# Editing a nanobody against a PqqD family chaperone

A methionine lies midway along a strand of the target, a PqqD family peptide modification chaperone from Eubacteriales. The starting nanobody lays its CDR3 along this strand and against a nearby helix, while its framework and CDR2 meet a neighbouring strand and loop. All structures and outcomes here are computed, not measured.

Target sequence: MNCIDKNLLLKVADGVRAREEEFGLLIVSKTTPAMSLNMDSKFVWNLIDGINTVGNIIDKVKVEYEADDVEENVYAILNGFMQLKLVHQAE

Starting nanobody: QVQLQESGGGLVQPGGSLRLSCSASGSISSIDSVGWYRQALGKQRELVANISSGGITRYIDSVKGRFTISRDNAKNMVYLQMNSLKPEDTAVYFCNAAIPALGTGAIQYLYWGQGTQVTVSS

Backbone model:
Amino acid sequence: MNCIDKNLLLKVADGVRAREEEFGLLIVSKTTPAMSLNMDSKFVWNLIDGINTVGNIIDKVKVEYEADDVEENVYAILNGFMQLKLVHQAE
Amino acid sequence: QVQLQESGGGLVQPGGSLRLSCSASGSISSIDSVGWYRQALGKQRELVANISSGGITRYIDSVKGRFTISRDNAKNMVYLQMNSLKPEDTAVYFCNAAIPALGTGAIQYLYWGQGTQVTVSS
């Protein structure tokens, strides 16, 4: 399990764009195949705005899903975005 | 890698029908879902319909009741039956496959074929 510093700010990588779809989110870039996110990953993606810290994202997920035990799932989603180079730490 | 090839496009009058076919080959064992996108001239590519490996179908509202997606797993074929066609359905139709990027359905790579033209015109 790869925890992430809750004070960290994240941002979408340059050249990565997202578009709403009826059943998820379409991710496009010049350098990768297009990708789709399921509804849970879409919710987390839409919170990555350079303003929400990782801790803020976790808190908003708790409210939306009415669940307290979401940290591991949020870390898994955020780490997936970083592993695929869709998201990185803000400077 | 997945390879997709569409066929069945053509010119049809309003109210007519067409059946699109898509064959999948290559690394197909990991496909989560297959489906159809379309792109009209001057517009962004949009989802039309898809079908999961478990047989669950989804349609955008504008085609519900007119289009039917189906899958023949033995032949690795996906079909889009398009009935009651309208001029607004005119587009290039792309077969699409979704494959897990990290071994789960949370993030999926999307692959497309080259497209087949559907033109609905009187």

Numbering is sequential along each chain rather than by an antibody scheme. Every edit is to the binder, and each trial builds on the running best, initially the starting design.

## Trial 1

Y59F and L102R replace residues grazing target Phe23 and resting on the helix; A106Q and L110F replace backbone partners of target Asn38 and Ala34. How does predicted binding fare?

It is severely impaired. No reliable pose emerges, so the four effects cannot be separated.

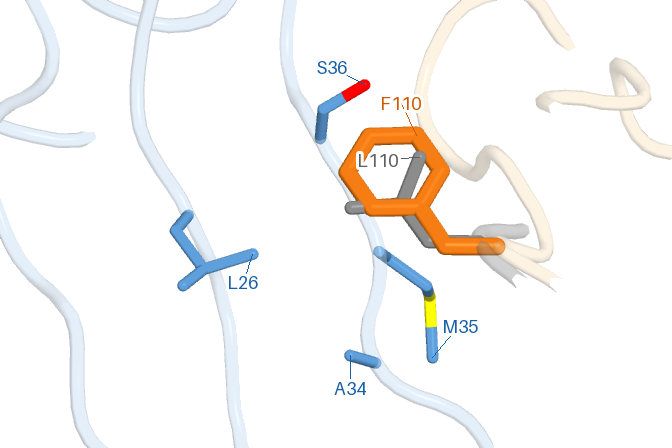
L110F overlaid on the earlier pose near target Ala34, Met35 and Ser36, with the old side chain gray, the new orange and the target blue. Each close-up shows one of several predicted models, with close polar atoms joined by dashes; the text counts only contacts that most of the models share.

## Trial 2

Y59Q, L102G and L110F revisit three of those positions, and Y109H replaces a ring lying on target Pro33 and Met35. Is the predicted binder stronger, weaker or unchanged?

Much weaker, again without a dependable pose. Both trials put a rigid ring at position 110, which may fit the strand poorly.

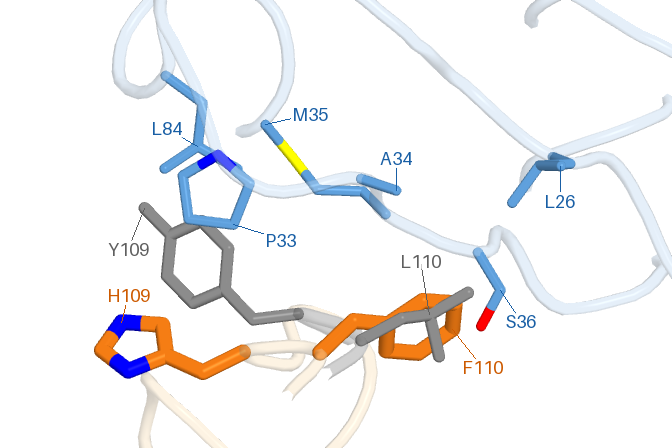
L110F and Y109H overlaid on the earlier pose near target Pro33, Ala34 and Met35.

## Trial 3

R58Q and Y59D alter CDR2 beside target Phe23. L102F enlarges the helix contact, and I107V trims a side chain nestled among target Met35, Leu37, Phe81 and Leu84. Is predicted affinity enhanced?

No, diminished. Binder Val107 keeps those neighbours but may fill the hydrophobic pocket less fully, while Phe102 trades target Gln83 for Phe81.

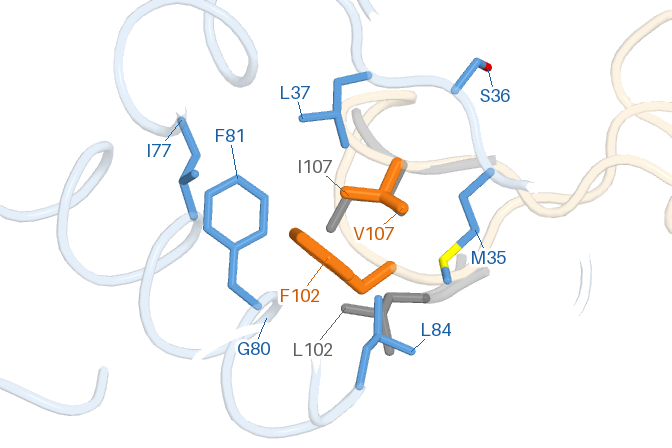
I107V and L102F among target Met35, Leu37, Phe81 and Leu84.

## Trial 4

L102G removes a side chain from target Gly80, Gln83 and Leu84. A106Y, Q108L and Y109Q change residues meeting target Asn38, Ser36 and Pro33, respectively. Is the variant predicted to bind better?

Yes, binding goes up, and this becomes the running best. Binder Tyr106 lies against target Asp40 and Ile77, hydrogen-bonds to Asn73 and makes a backbone hydrogen bond to Ser41. Its large, polar-tipped ring plausibly offsets the packing lost at 102, though no edit is isolated.

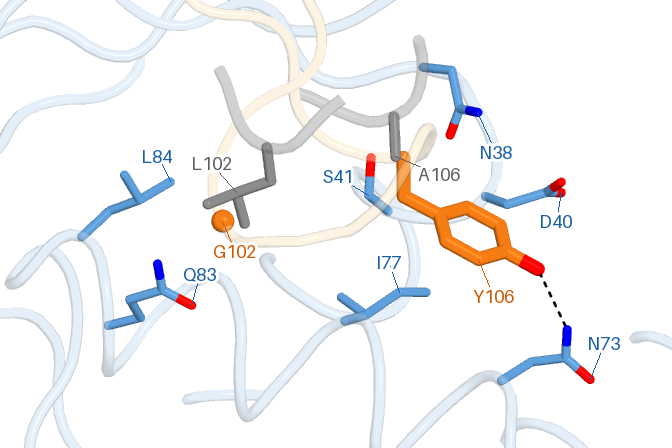
A106Y and L102G near target Asp40, Asn73, Ile77 and Leu84.

## Trial 5

L108N and L110I change residues whose backbones pair with target Ser36 and Ala34. How does predicted binding shift?

Sharply downward. Both pairings survive, but binder Gln44 loses target Arg19, and binder Tyr37 stops packing against target Glu21. Altered strand side chains may tilt the nanobody enough to loosen these framework contacts.

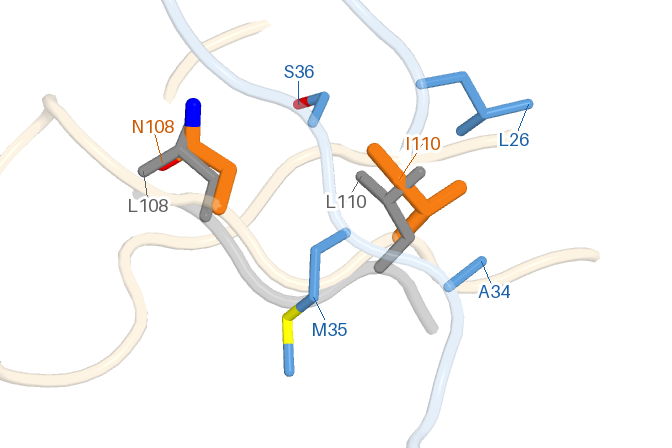
L110I and L108N beside target Ala34, Met35 and Ser36.

## Trial 6

R58Y changes a contact with target Phe23, Y106G removes the ring on target Ile77, and L108V and L110T alter the strand pairing residues. Does the modelled complex strengthen or weaken?

It weakens greatly, with no trustworthy pose. Shrinking three CDR3 side chains probably sacrifices too much packing.

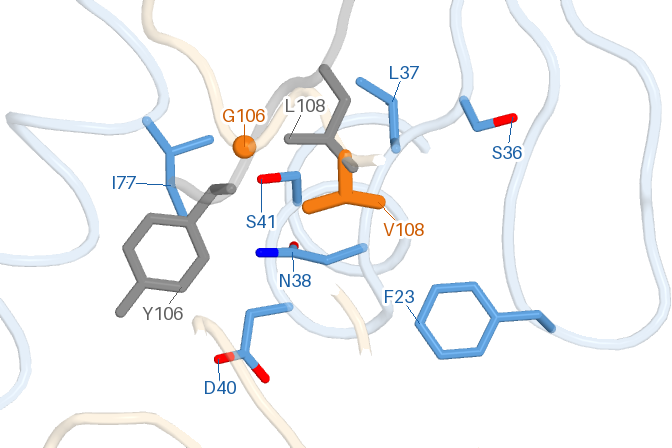
Y106G and L108V near target Ser36, Asp40 and Ile77.

## Trial 7

R58W and Y59I replace the CDR2 residues resting on target Phe23 and brushing Glu22. What becomes of predicted binding?

It is badly impaired. Binder Trp58 covers both target residues, but Ile59 makes no lasting contact and binder Tyr37 loses target Glu21. Arginine's charge may suit this acidic loop better than added bulk.

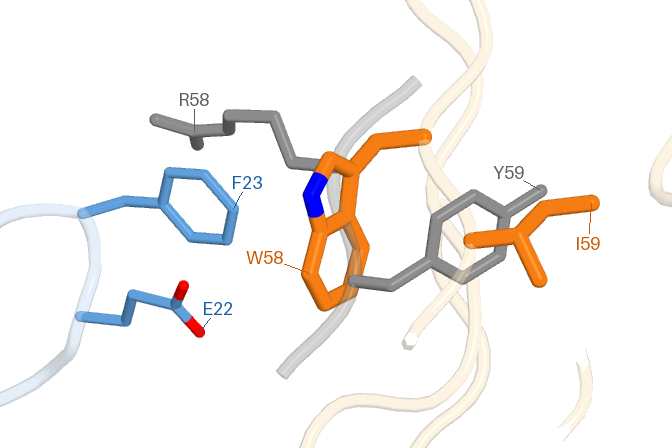
R58W and Y59I beside target Glu22 and Phe23.

## Trial 8

R58K changes the Phe23 contact, G102S and T104N alter residues skimming the target helix, and Q109K replaces a contact with target Pro33 and Met35. Stronger, weaker or unchanged in the prediction?

Far weaker. Binder Lys109 loses target Met35, and binder Tyr37 no longer packs against target Glu21. Keeping a positive charge at 58 does not protect this combination.

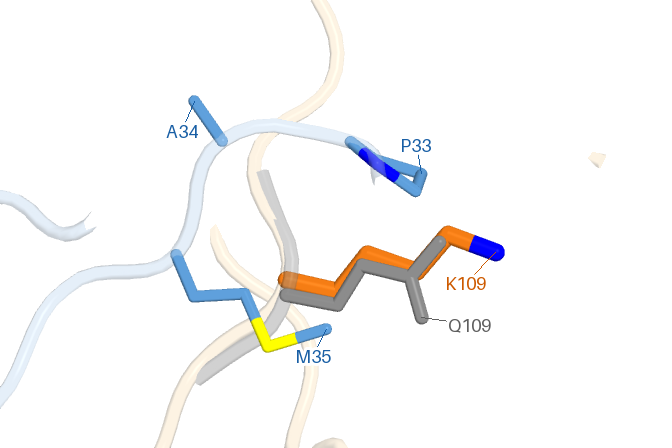
Q109K beside target Pro33, Ala34 and Met35.

## Trial 9

R58L and Y59N alter CDR2 near target Phe23, while Y106Q and I107N replace side chains against target Ile77 and Phe81. Does predicted affinity rise?

No, it falls steeply, leaving the pose uncertain. Burying an amide in the hydrophobic pocket is a likely cost.

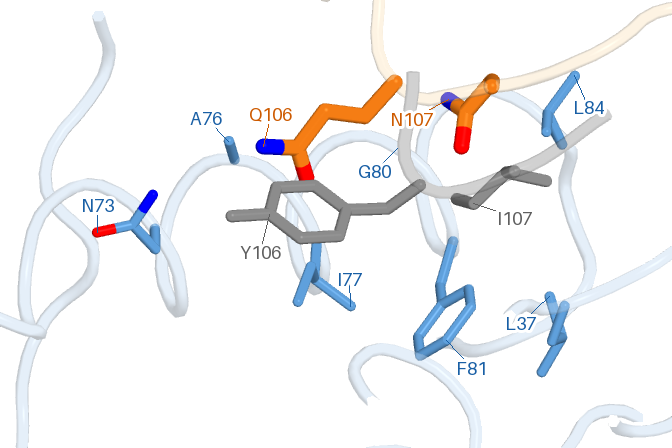
Y106Q and I107N overlaid on the earlier pose near target Leu37, Ile77 and Phe81.

## Trial 10

R58H changes the residue on target Phe23, and L110F the one lying across target Ala34, Met35 and Ser36. Is binding expected to improve?

No, it is much worse, and no convincing pose forms. Suspicion of binder Phe110 grows, although it never appears alone.

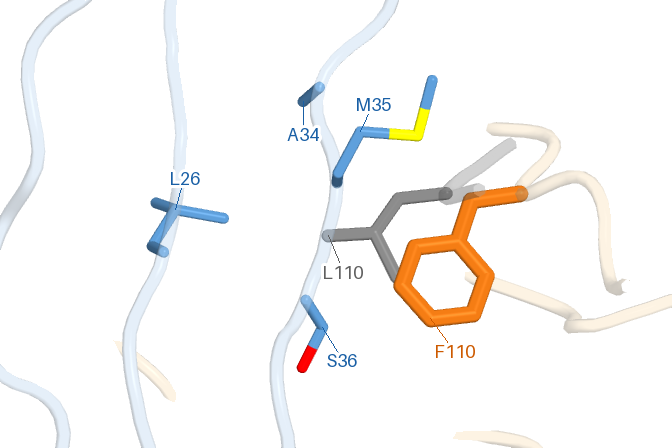
L110F overlaid on the earlier pose near target Leu26, Ala34 and Ser36.

## Trial 11

I107L reshapes the pocket side chain, and Q109W enlarges the one on target Pro33 and Met35. Which way does predicted binding move?

Far downward. Binder Trp109 reaches target Thr32 and Leu84, but binder Leu107 loses target Gly80 and Leu84, and binder Ala101 also leaves Leu84. The new ring may displace better-fitting contacts.

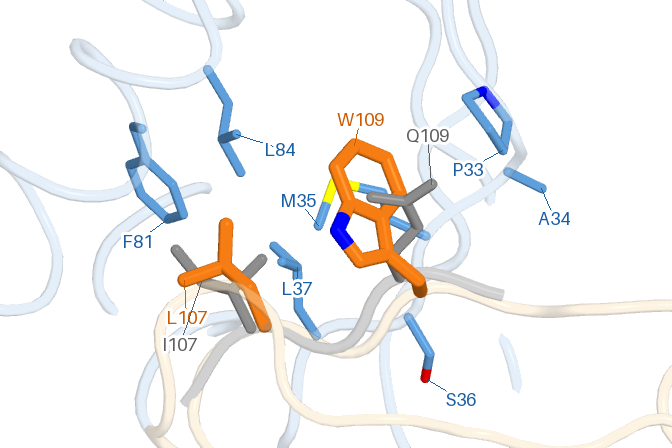
I107L and Q109W near target Pro33, Met35, Phe81 and Leu84.

## Trial 12

R58K swaps the basic residue on target Phe23, and I107W changes the one between target Leu37 and Phe81. Is the predicted complex strengthened or weakened?

Greatly weakened, with no clear pose. Tryptophan is probably too large for the pocket.

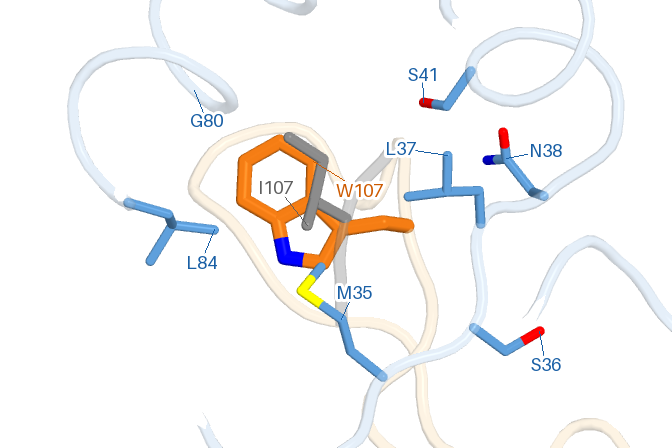
I107W near target Met35, Leu37 and Leu84.

## Trial 13

R58L and I107Q revisit the Phe23 contact and the target's pocket. What is the predicted outcome?

Severely impaired binding, again without a reliable pose. Glutamine would likely give up hydrogen bonds to water with little compensation among these nonpolar neighbours.

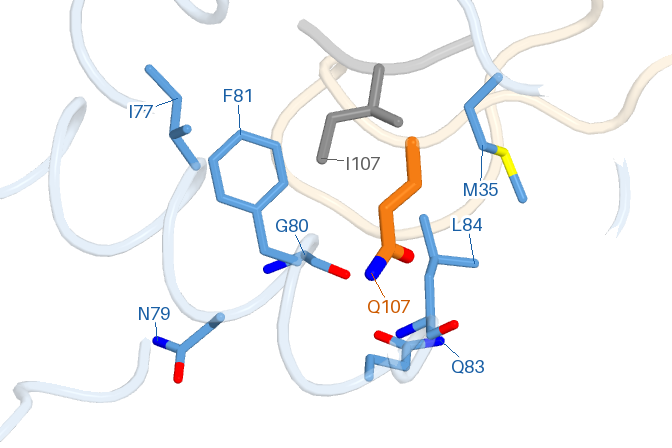
I107Q overlaid on the earlier pose near target Met35, Phe81 and Leu84.

## Trial 14

V34L changes a CDR1 residue with no lasting target contact, and L108R the backbone partner of target Ser36. Is the modelled binder stronger, weaker or the same?

Stronger, and both edits join the running best. Binder Arg108 keeps the pairing and Leu34 stays off the target, while binder Tyr106 gains a backbone bond with target Asn38. Weaker variants gain that bond too, so the contacts leave the improvement unexplained.

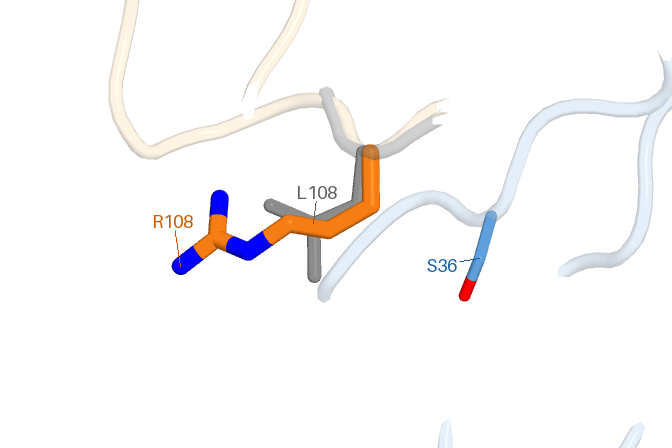
L108R beside target Ser36.

## Trial 15

G102I and Y106T alter residues facing the target helix; R108I and L110M alter those pairing with its strand. Is computed affinity enhanced?

No, greatly diminished, and the pose is unresolved. Threonine probably cannot span the surface tyrosine covers, but three other edits share the suspicion.

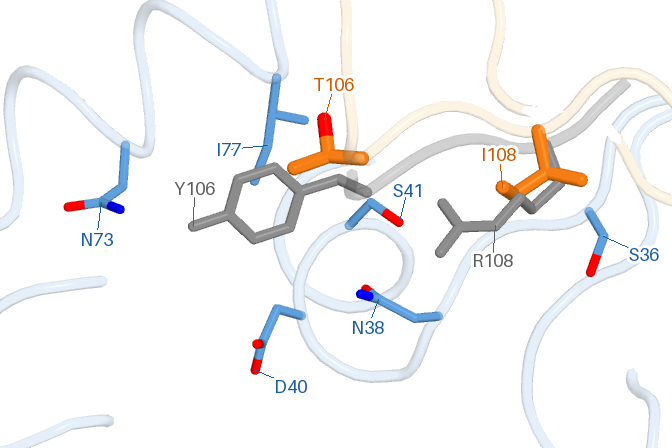
Y106T and R108I overlaid on the earlier pose near target Ser36, Asn73 and Ile77.

## Trial 16

Y106G removes the side chain meeting target Asp40, Asn73 and Ile77, and Q109Y restores the original ring on target Pro33 and Met35. Does predicted binding get better?

No, it worsens. Binder Tyr109 keeps the same partners, while Gly106 retains only its backbone bond with target Asn38, suggesting that the lost side chain matters.

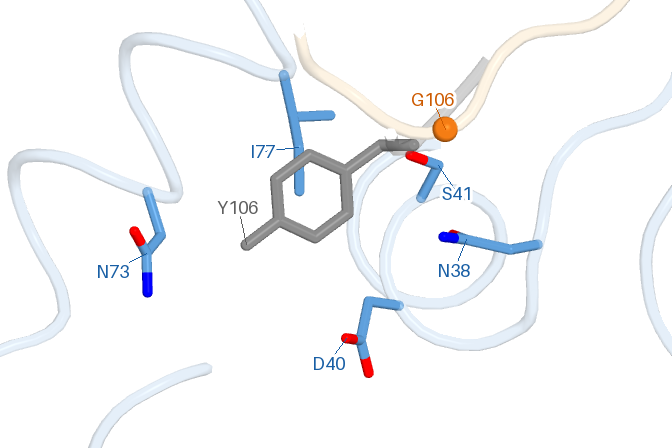
Y106G near target Asp40, Asn73 and Ile77.

## Trial 17

G102S adds a small side chain near target Gly80, and Y106R replaces the ring between target Asp40 and Ile77. How does modelled binding shift?

Downward. Binder Arg106 still touches target Ile77 and hydrogen-bonds to Asn73, but packs against Asn38 instead of Asp40. A flexible chain may fit less snugly than a ring, though binder Ser102 could contribute.

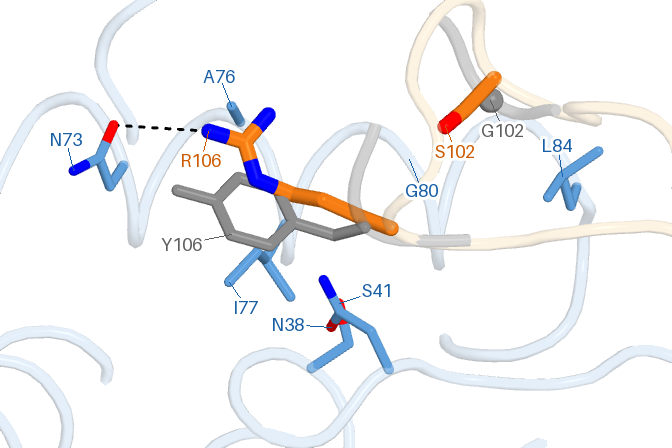
Y106R and G102S near target Asn38, Asn73, Ile77 and Gly80.

## Trial 18

Y106W enlarges the ring reaching target Asn73, and Q109F changes the contact with target Pro33 and Met35. Does the predicted complex strengthen or weaken?

It weakens greatly. Binder Trp106 loses target Asp40 and Asn73 and reaches Gly80 and Phe81, while binder Ile107 loses target Gly80. The larger ring may crowd its neighbour.

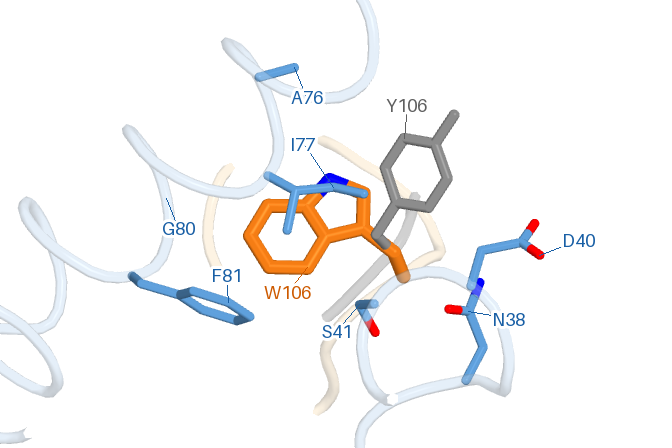
Y106W near target Ile77, Gly80 and Phe81.

## Trial 19

G105N changes a residue brushing target Asn38, and R108K the backbone partner of target Ser36. How does predicted binding respond?

It improves, and both edits are kept. Binder Asn105 and Lys108 make the same contacts as before. Binder Tyr106 now also packs against target Asn73 but drops its Asn38 bond, and binder Leu110 leaves target Met35. These small shifts offer no clear explanation.

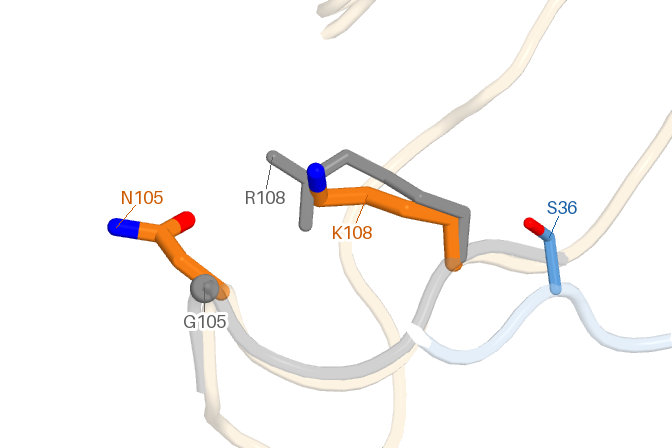
R108K and G105N with target Ser36.

## What this target wants

Trial 19 gives the overall best, carrying V34L, L102G, G105N, A106Y, Q108K and Y109Q. It is predicted to bind far better than the start, with a confidently modelled interface.

Final nanobody: QVQLQESGGGLVQPGGSLRLSCSASGSISSIDSLGWYRQALGKQRELVANISSGGITRYIDSVKGRFTISRDNAKNMVYLQMNSLKPEDTAVYFCNAAIPAGGTNYIKQLYWGQGTQVTVSS

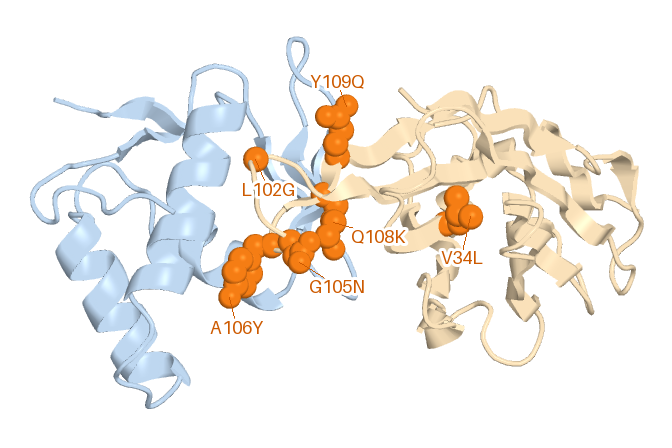
The final complex, with the target pale blue, the binder pale orange and the changed side chains as orange spheres.

The predictions favor a CDR3 paired with the target strand through the backbones of binder positions 108 and 110. Lysine, arginine and leucine at 108 all appear in improved designs. Leucine is preferred at 110, where every replacement accompanies a large loss.

At binder position 106 they favor tyrosine, which packs on target Ile77 and hydrogen-bonds to Asn73, and at 107 isoleucine, which fills the pocket of target Met35, Leu37, Phe81 and Leu84. Glutamine suffices at 109 and glycine at 102. Away from CDR3, they favor keeping binder Arg58 on target Phe23, and binder Tyr37 and Gln44 on target Glu21 and Arg19.

With the caution that no edit is tested alone, the predictions argue against polar or oversized side chains at 107, a ring at 110, tryptophan at 106 or 109, and changes that loosen the framework contacts.